# Mutating an antibody Fv against a bacterial DUF86 protein

The target is a DUF86 domain-containing protein from bacteria.

Target sequence: MDWPLIEQKLESLRRSIFRVKEKCPETAAGLAADYDAQDILSLNLTRAVQMCVDIGAHLVSDSKFPPPGTMGKTFDILCDVGIISADLAGRMKKAVGFRNIAVHNYESINWAIVFAIATTHIRDFEEFARAVSRLSDTH

Starting Fv, with VH and VL each numbered sequentially: VH: QVQLVQSGAEVKKPGASVKVSCKASGYSLDMSLIHWVRQAPGQGLEWMGRINPKYFFIKYAPRLQDRVTMTRDTSTSTVYMELSSLRSEDTAVYYCARIAYSRPDDYWGQGTTVTVSS VL: DVVMTQSPLSLPVTLGQPASISCKSSQSLLLGDGSNALHWFQQRPGQSPRRLIYKASNRGSGVPDRFSGSGSGTDFTLKISRVEAEDVGVYYCMQNDYKYSTFGQGTRLEIK

Predicted structure:
């Protein structure tokens, strides 16, 4: 287990979360009308999801479970071993769905959904970071 | 063959403590989430808590958290559940189980009968 | 606290007939990925429990296809399409939220 690498990724995750909070407009309509905020939020939310997947994949690679076949499966394994709750795993898998749209289907982005992720569901990334930080502190 | 093997039956007096062991064989305990579940005679199942033996993450049922302690010994692939300040209503069969949220397999120990009598 | 309520608590059934067991949760068990944090267990007389259904509708390993689970949110059902003698026992639903788990009271299935 490479704890310094995990800590580096946790710091990158925290920076992306901070940037989203800093630049998120007050309303979903405000986001839909603001191309600069759209770029900043989509980039940093995509980075946040990727950091969570990368951390999860690193934690899983030291397990006796089969490697995950998808990004979402990583969170299922973390749930199965008790690192994150089933509810958090479900919320993180929804965030993977957003990242896939943002990367592959730009014109399909629903900015009201992005706004909900940036305001309400940003706590999911924070909760994930806290769960991983507790592992690092005990090892 | 994955098996969970528990320690033998115990008879205790009120106020004492009991410690039940659960040993995994044919499978590494390291990345397992182990649940403890008890069943009083003629009653339903009661969830007591869960432990990740590798990272020592534990969650206890709120009703029991003041009296239950879960520990492990990863070198012997064994987890332990200790219940203190025993009462007659703690008379039950105590099970350990690996219950995964997303996987189809589950594994249960054979159960350990704990009898609390005055 | 999440309360799981089963009905009926006692279910006498004629061999070869269907059986249905209801489980209601005091809180929604629907998760962000569309799955539900609800499992069904069977305990045959004198045996340890085993899981029949995970995530509300997925059969566990080695579970016969006459067992099926359905429902979402707060209302869930376990169905046995054709009851066999080996199905005698007590059936439990269990929720698996992010903090702790709770079982329903159990439904005793017997052959009349």
């Amino acid at each position: 287990m490479d704890w310094p690498l995990i800590e580096q990724k946790l710091e990158s995750l925290r920076r992306s979360i901070f940037r989203v909070k800093e630049k998120c407009p007050e309303t979903a309509a405000g986001l839909a009308a603001d191309y600069d905020a759209q770029d900043i939020l989509s980039l940093n939310l995509t980075r946040a999801v990727q950091m969570c997947v990368d951390i999860g994949a690193h934690l899983v690679s030291d397990s006796k479970f089969p490697p995950p076949g998808t990004m979402g499966k990583t969170f299922d394994i973390l749930c199965d071993v008790g690192i994150i709750s089933a509810d958090l795993a479900g919320r993180m898998k929804k965030a993977v769905g957003f990242r896939n749209i943002a990367v592959h289907n730009y014109e399909s982005i629903n900015w009201a959904i992005v706004f909900a992720i940036a305001t309400t569901h940003i706590r999911d990334f924070e909760e994930f970071a806290r769960a991983v930080s507790r592992l690092s502190d005990t090892h | 063959q994955v098996q969970l093997v528990q320690s033998g039956a115990e008879v205790k007096k009120p106020g004492a403590s009991v410690k039940v062991s659960c040993k995994a064989s044919g499978y590494s305990l390291d990345m397992s989430l182990i649940h403890w579940v008890r069943q009083a005679p003629g009653q339903g199942l009661e969830w007591m808590g869960r432990i990740n033996p590798k990272y020592f993450f534990i969650k206890y049922a709120p009703r029991l958290q003041d009296r239950v302690t879960m520990t492990r010994d990863t070198s012997t692939s064994t987890v332990y559940m200790e219940l203190s300040s025993l009462r007659s209503e703690d008379t039950a069969v105590y099970y350990c189980a690996r219950i995964a949220y997303s996987r189809p397999d589950d594994y249960w120990g054979q159960g350990t009968t704990v009898t609390v009598s005055s | 606290d999440v309360v799981m309520t089963q009905s009926p608590l006692s279910l006498p059934v004629t061999l070869g007939q269907p059986a249905s067991i209801s489980c209601k949760s005091s809180q929604s068990l629907l998760l962000g990925d569309g799955s539900n944090a609800l499992h069904w267990f069977q305990q045959r007389p004198g045996q340890s429990p085993r899981r029949l259904i995970y995530k509300a509708s997925n059969r566990g390993s080695g579970v016969p296809d006459r067992f099926s689970g359905s429902g979402s949110g707060t209302d869930f059902t376990l169905k046995i399409s054709r009851v066999e003698a080996e199905d005698v026992g007590v059936y439990y639903c269990m929720q698996n939220d992010y903090k702790y788990s709770t079982f329903g009271q159990g439904t005793r299935l017997e052959i009349k």

Nothing here is measured in a lab: the structures are predictions, and every outcome is computed from the modelled interface.

## Round 1: VL Lys99Asp

VL Lys99Asp ranks level with the starting design, which remains the current lead. Neither side chain keeps a steady contact with the target, which may be why reversing this CDR-L3 charge matters so little. Elsewhere, the backbone of VL Gly32 gains a hydrogen bond to target Lys94, without evident benefit.

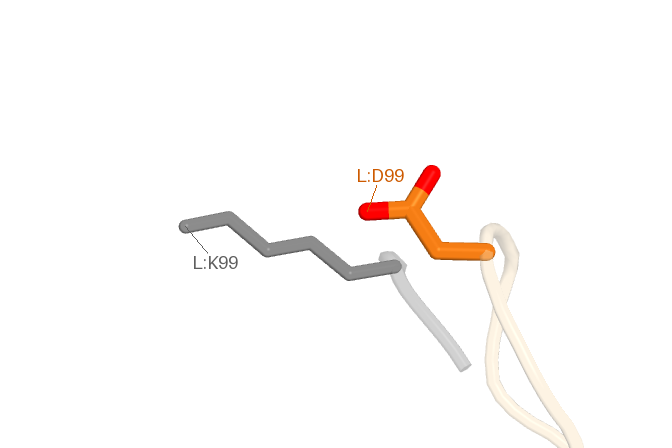
VL Lys99Asp, with the old side chain gray and the new one orange; target residues are blue in close-ups, but none is near enough to appear here. Dashes in these pictures mark polar contacts in a single prediction; some don't hold up in repeat predictions, and the text doesn't count them.

## Round 2: VH Ser102Tyr, VL Leu31Tyr and VL Tyr98Leu

Together, VH Ser102Tyr, VL Leu31Tyr and VL Tyr98Leu underperform in silico and are dropped. In the current lead, VH Ser102 in CDR-H3 rests against target Asp76 and hydrogen-bonds to Asp80 through both backbone and side chain. VL Leu31 meets target Ala86 and Asp87, and VL Tyr98 meets target Ser85. The variant cannot be placed reliably on the target, so its contacts offer no explanation.

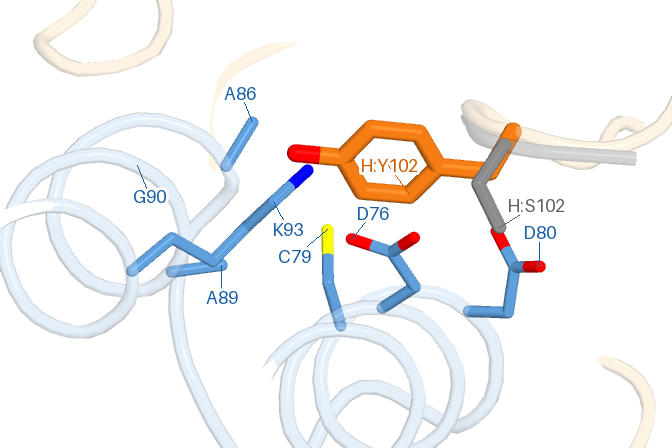
VH Ser102Tyr, with target residues including Asp76, Cys79 and Asp80.

## Round 3: VH Tyr27Asn, Leu33Phe and Ser102Lys

With VH Tyr27Asn, Leu33Phe and Ser102Lys, predicted affinity falls sharply, so the current lead stays. No dependable binding geometry emerges. Before the change, VH Tyr27 lies against target Phe65, while VH Leu33, also in CDR-H1, fits against target Asp80, Val81 and Gly82 at the end of a helix. A phenylalanine may crowd that spot, and a long lysine may disrupt the hydrogen bonds made by VH Ser102, but the effects cannot be separated.

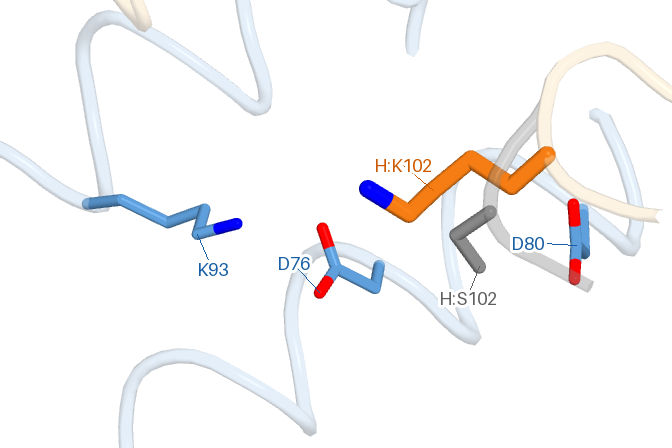
VH Ser102Lys beside target Asp76, Asp80 and Lys93.

## Round 4: VH Tyr27Phe, Leu33Tyr and Tyr55Leu

The combination of VH Tyr27Phe, Leu33Tyr and Tyr55Leu ranks far lower and is discarded. Its placement is again uncertain. In the current lead, VH Tyr55 in CDR-H2 sits among target Trp3, Ile83, Leu135 and His139, a largely hydrophobic patch that leucine might fill less well. This round and the previous one both put an aromatic ring at VH 33, which suggests limited room there without proving it.

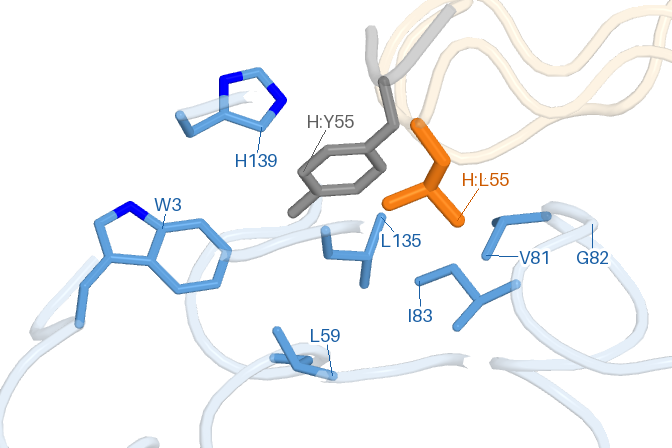
VH Tyr55Leu, overlaid on the earlier design's pose, with target residues including Trp3, Ile83, Leu135 and His139.

## Round 5: VH Tyr27Asp

VH Tyr27Asp leaves the ranking essentially unchanged and is not kept. The tyrosine's contact with target Phe65 disappears, and aspartate forms nothing lasting in its place. That contact therefore looks dispensable, which shifts suspicion in rounds 3 and 4 toward the other mutations.

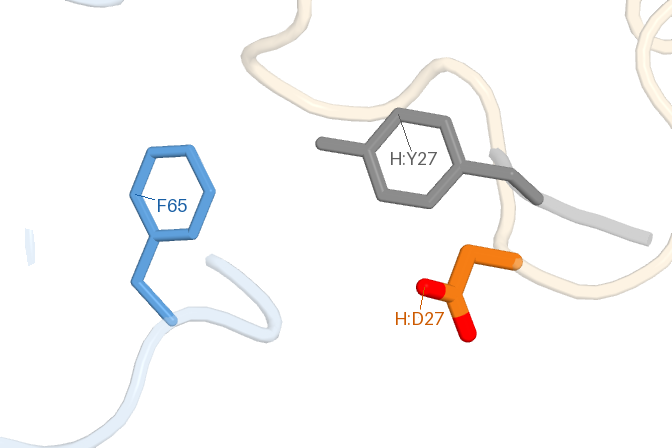
VH Tyr27Asp near target Phe65.

## Round 6: VL Ser35Asn

The modelled interface improves with VL Ser35Asn, and this variant becomes the current lead. Serine at this CDR-L1 position has no consistent target partner, whereas the longer asparagine just reaches target Lys93. A polar amide is a reasonable neighbor for lysine, but so faint a contact does not fully explain the gain.

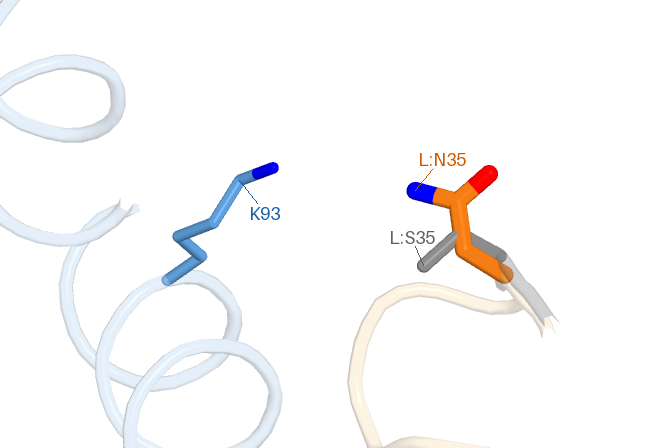
VL Ser35Asn near target Lys93.

## Round 7: VL Asp33Glu

VL Asp33Glu is far inferior by the score, so aspartate stays. In the current lead, this CDR-L1 residue nestles against target Gly90 and forms a salt bridge with Lys93, despite lying near the target's negative Asp76. The glutamate variant has no trustworthy pose. Since the charge is preserved, the likely problem is geometry: one extra methylene may push the carboxylate out of position.

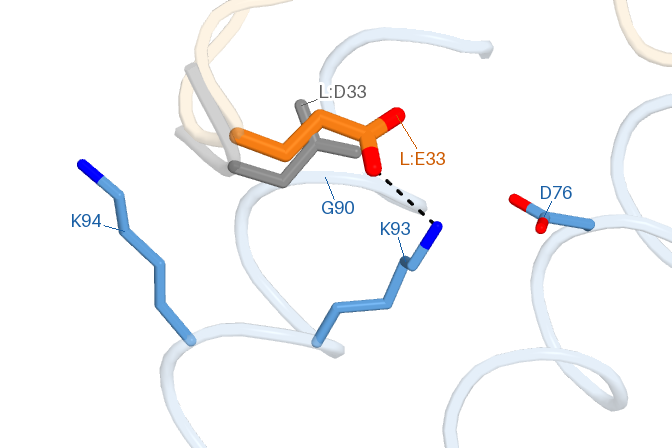
VL Asp33Glu among target Asp76, Gly90, Lys93 and Lys94.

## Round 8: VL Asp97Arg

Predicted affinity rises sharply with VL Asp97Arg, which joins VL Asn35 in the current lead. The old CDR-L3 aspartate puts a negative charge near target Asp87. Arginine instead lies against that residue and forms a salt bridge, while their backbones share a hydrogen bond. Turning repulsion into attraction plausibly accounts for much of the gain.

Other contacts shift too. VL Lys55 gains a salt bridge to target Asp76, though it also nears the positive target Lys93. VH Tyr101 loses its packing against target Cys79 and Ala86, and VL Leu31 leaves target Asp87.

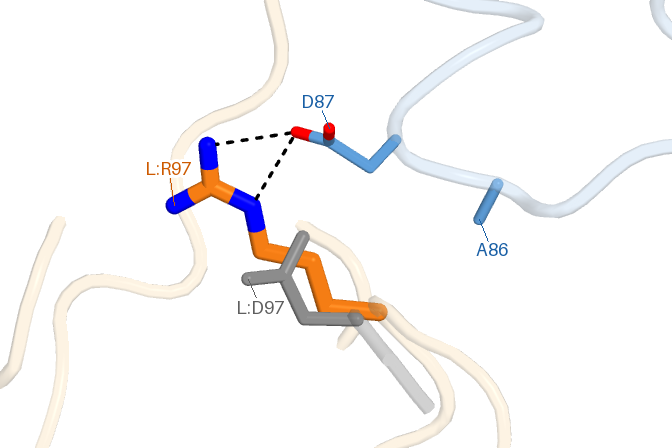
VL Asp97Arg beside target Ala86 and Asp87.

## Round 9: VH Asn52Pro

VH Asn52Pro ranks lower and is set aside. The CDR-H2 asparagine hydrogen-bonds to the backbone of target Val81; proline has no hydrogen-bond donor and only grazes that residue. Its rigid ring may also reshape the loop, since VH Lys54, Tyr55 and Phe57 lose contacts with target Asp62, Leu135 and Ile83, respectively. New packing, including VH Pro53 against target Val81 and VH Phe56 against target Ile83, apparently fails to compensate.

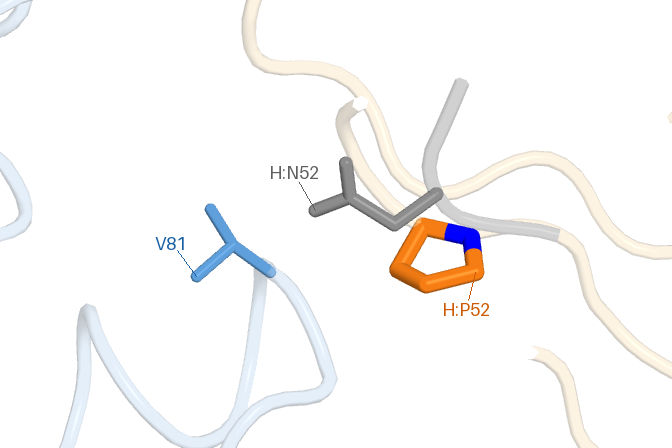
VH Asn52Pro next to target Val81.

## Round 10: VH Ser28Tyr, VH Ser102Asn and VL Gly32Ser

When VH Ser28Tyr, VH Ser102Asn and VL Gly32Ser are combined, the modelled interface deteriorates, and none is retained. VH Tyr28 gives up serine's marginal contact with target Lys64, VH Asn102 keeps the hydrogen bonds to target Asp80, and VL Ser32 presses more closely against target Arg91 and Lys94.

Meanwhile, backbone hydrogen bonds vanish between VL Asp33 and target Gly90 and between VL Arg97 and target Asp87, as does the VL Lys55 salt bridge. The lost backbone bonds could explain the decline, though no single mutation can be blamed.

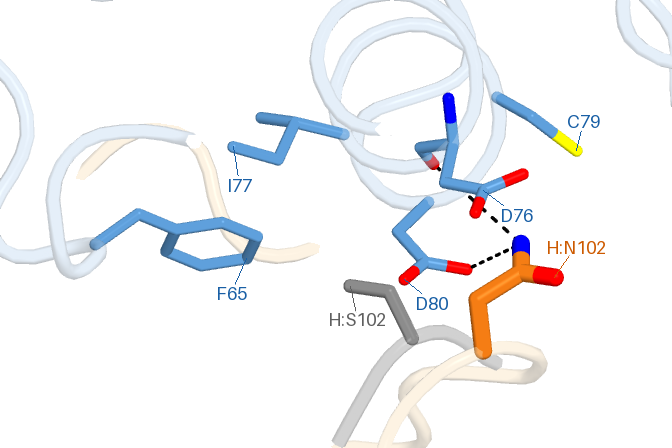
VH Ser102Asn with target Phe65, Asp76, Ile77, Cys79 and Asp80.

## Round 11: VH Lys54Arg

Predicted affinity holds steady with VH Lys54Arg, and the current lead keeps lysine. Both residues form a salt bridge from CDR-H2 to Asp62 in a target loop, so either positive side chain seems adequate. An added hydrogen bond from VH Tyr55 to the same aspartate brings no clear advantage.

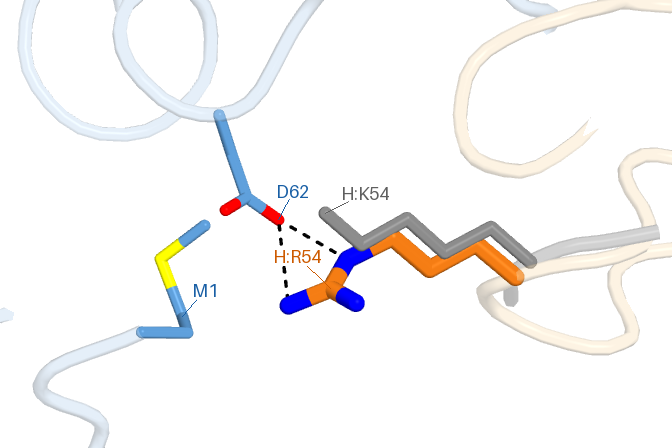
VH Lys54Arg near target Met1 and Asp62.

## Round 12: VL Asp33Gln

VL Asp33Gln underperforms badly in silico and is rejected. In the current lead, the aspartate has both its salt bridge to target Lys93 and a backbone hydrogen bond with target Gly90. With glutamine, the complex is too uncertain to read. Glutamine removes the charge and, like glutamate in round 7, lengthens the side chain. Together, the two results suggest that aspartate's short reach matters.

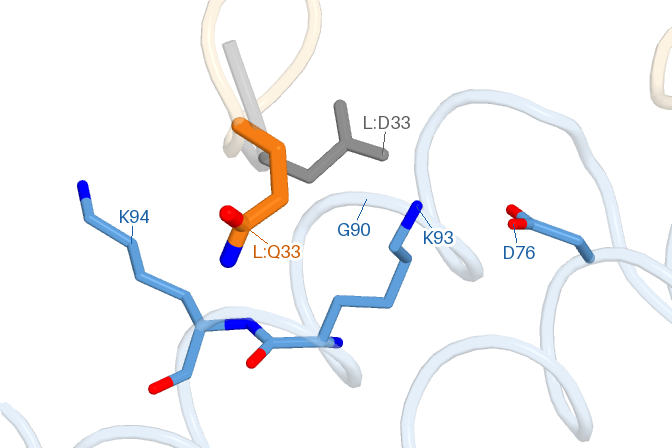
VL Asp33Gln among target Asp76, Gly90, Lys93 and Lys94.

## Round 13: VH Ser102Asn

On its own, VH Ser102Asn roughly ties with the current lead and is not adopted. Asparagine preserves the hydrogen bonds to target Asp80 and adds one to the backbone of target Asp76. The salt bridge from VL Lys55 to that aspartate disappears with no net cost. The decline in round 10 thus probably involves one or both of the accompanying mutations.

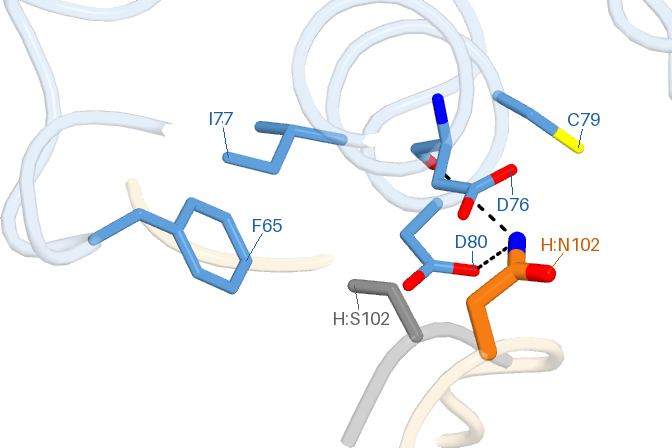
VH Ser102Asn, with target residues including Asp76 and Asp80.

## Round 14: VH Ser102Arg

With VH Ser102Arg, the modelled interface deteriorates severely, so serine stays. Arginine lies against target Asp76 and Asp80 and forms a salt bridge with the latter, but serine's backbone and side-chain hydrogen bonds are gone. VH Ala100 also loses contact with target Asp80, and VL Lys55 loses its salt bridge. Opposite charge alone seems a poor substitute for a loop that hydrogen-bonds closely to this helix.

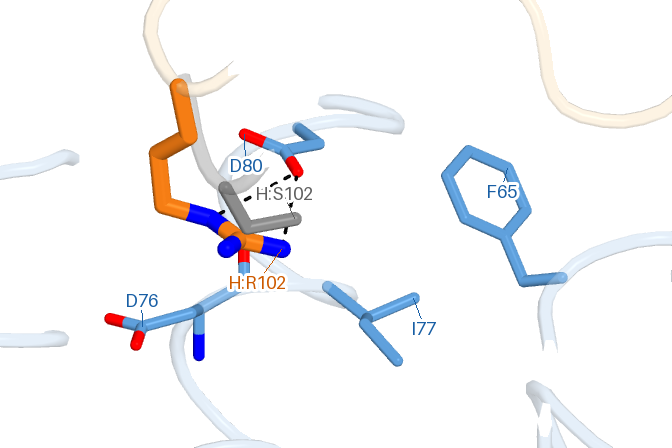
VH Ser102Arg with target Phe65, Asp76, Ile77 and Asp80.

## Round 15: VH Tyr55Phe, VH Phe57Ile and VL Lys99Asp

The variant carrying VH Tyr55Phe, VH Phe57Ile and VL Lys99Asp is superior by the score, and all three enter the current lead. VH Phe55 keeps tyrosine's contacts with target Trp3, Ile83, Leu135 and His139 and adds Met1 and Leu59. VH Ile57 covers target Ile83 and Leu135 just as phenylalanine does, while VL Asp99, neutral in effect in round 1, brushes target Ser85. Losing the hydroxyl may let the VH 55 ring settle better into the hydrophobic patch, but the credit belongs to the set.

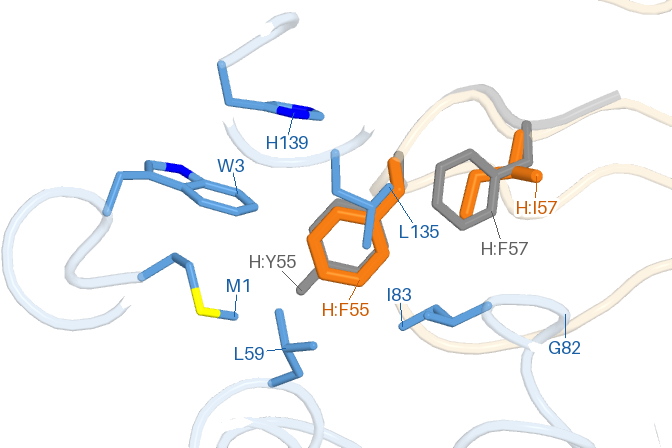
VH Tyr55Phe and Phe57Ile, with target residues including Met1, Trp3, Leu59, Ile83 and Leu135.

## Round 16: VL Gly32Ala, Lys55Pro and Tyr98Asn

VL Gly32Ala, Lys55Pro and Tyr98Asn make no appreciable difference to the ranking, and the current lead stands. VL Ala32 makes fuller contact than glycine with target Arg91 and Lys94. Proline at VL 55, in CDR-L2, removes both an attraction to target Asp76 and a repulsion from target Lys93. VL Asn98 trades tyrosine's packing against target Asp87 for a light touch on Ser85. These gains and losses may cancel, or each may simply be small.

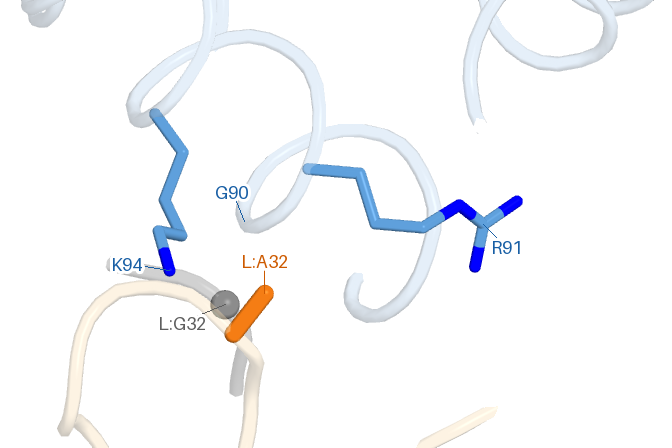
VL Gly32Ala beside target Gly90, Arg91 and Lys94.

## Round 17: VH Phe55Tyr, Ala100Lys and Ser102Tyr

Combining VH Phe55Tyr, Ala100Lys and Ser102Tyr leaves predicted affinity about where it is, and the mutations are not carried forward. VH Tyr55 loses target Met1 but hydrogen-bonds with target Leu59 and His139. VH Lys100 keeps alanine's contact with target Asp80 and extends to Phe65.

VH Tyr102 lies along target Asp76, Cys79 and Asp80, losing serine's side-chain hydrogen bond to Asp80 but keeping the backbone one. A large residue can evidently fit here in this setting, so size alone is unlikely to explain round 14.

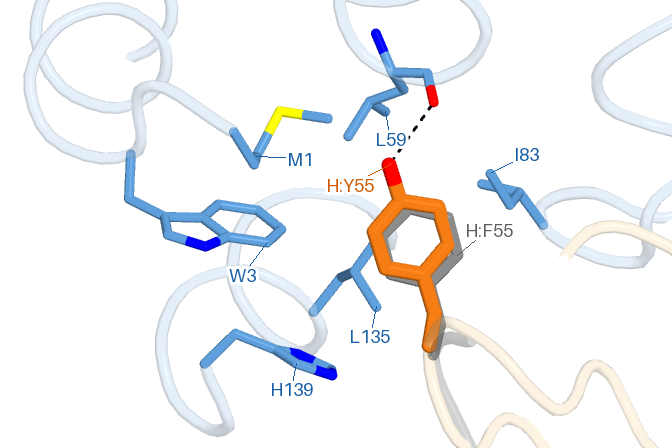
VH Phe55Tyr among target Met1, Trp3, Leu59, Ile83, Leu135 and His139.

## The top-ranked design

The round 15 variant is the best of the series and ranks far above the start. It carries VH Tyr55Phe and Phe57Ile, plus VL Ser35Asn, Asp97Arg and Lys99Asp, and its interface is predicted with confidence.

Final sequences: VH: QVQLVQSGAEVKKPGASVKVSCKASGYSLDMSLIHWVRQAPGQGLEWMGRINPKFFIIKYAPRLQDRVTMTRDTSTSTVYMELSSLRSEDTAVYYCARIAYSRPDDYWGQGTTVTVSS VL: DVVMTQSPLSLPVTLGQPASISCKSSQSLLLGDGNNALHWFQQRPGQSPRRLIYKASNRGSGVPDRFSGSGSGTDFTLKISRVEAEDVGVYYCMQNRYDYSTFGQGTRLEIK

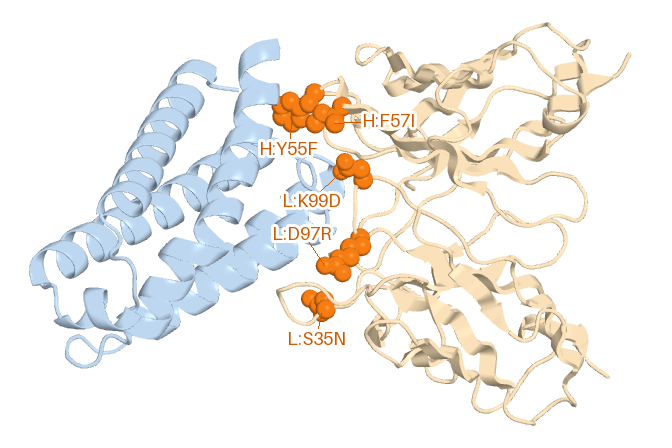
The whole final complex, with the target pale blue, the binder pale orange and the side chains that differ from the start as orange spheres.

## What this target wants from a binder

On VL, the predictions favor well-placed charges: a short aspartate at 33 facing target Lys93, and an arginine at 97 facing target Asp87. Asparagine is preferred to serine at VL 35, for less obvious reasons.

On VH, they favor a backbone hydrogen bond from position 102 to target Asp80. Serine and asparagine both support it, as does tyrosine in one combination. The target's hydrophobic patch around Trp3, Ile83 and Leu135 suits an aromatic ring at VH 55 with a nonpolar neighbor at VH 57, phenylalanine and isoleucine in the best design. Nearby, VH Asn52 holds the backbone of target Val81, and either lysine or arginine at VH 54 pairs with target Asp62.

The predictions argue against glutamate or glutamine at VL 33, aspartate at VL 97, proline at VH 52 and arginine at VH 102. Aromatic residues at VH 33, leucine at VH 55 and lysine at VH 102 are also suspect, although they appear only alongside other mutations.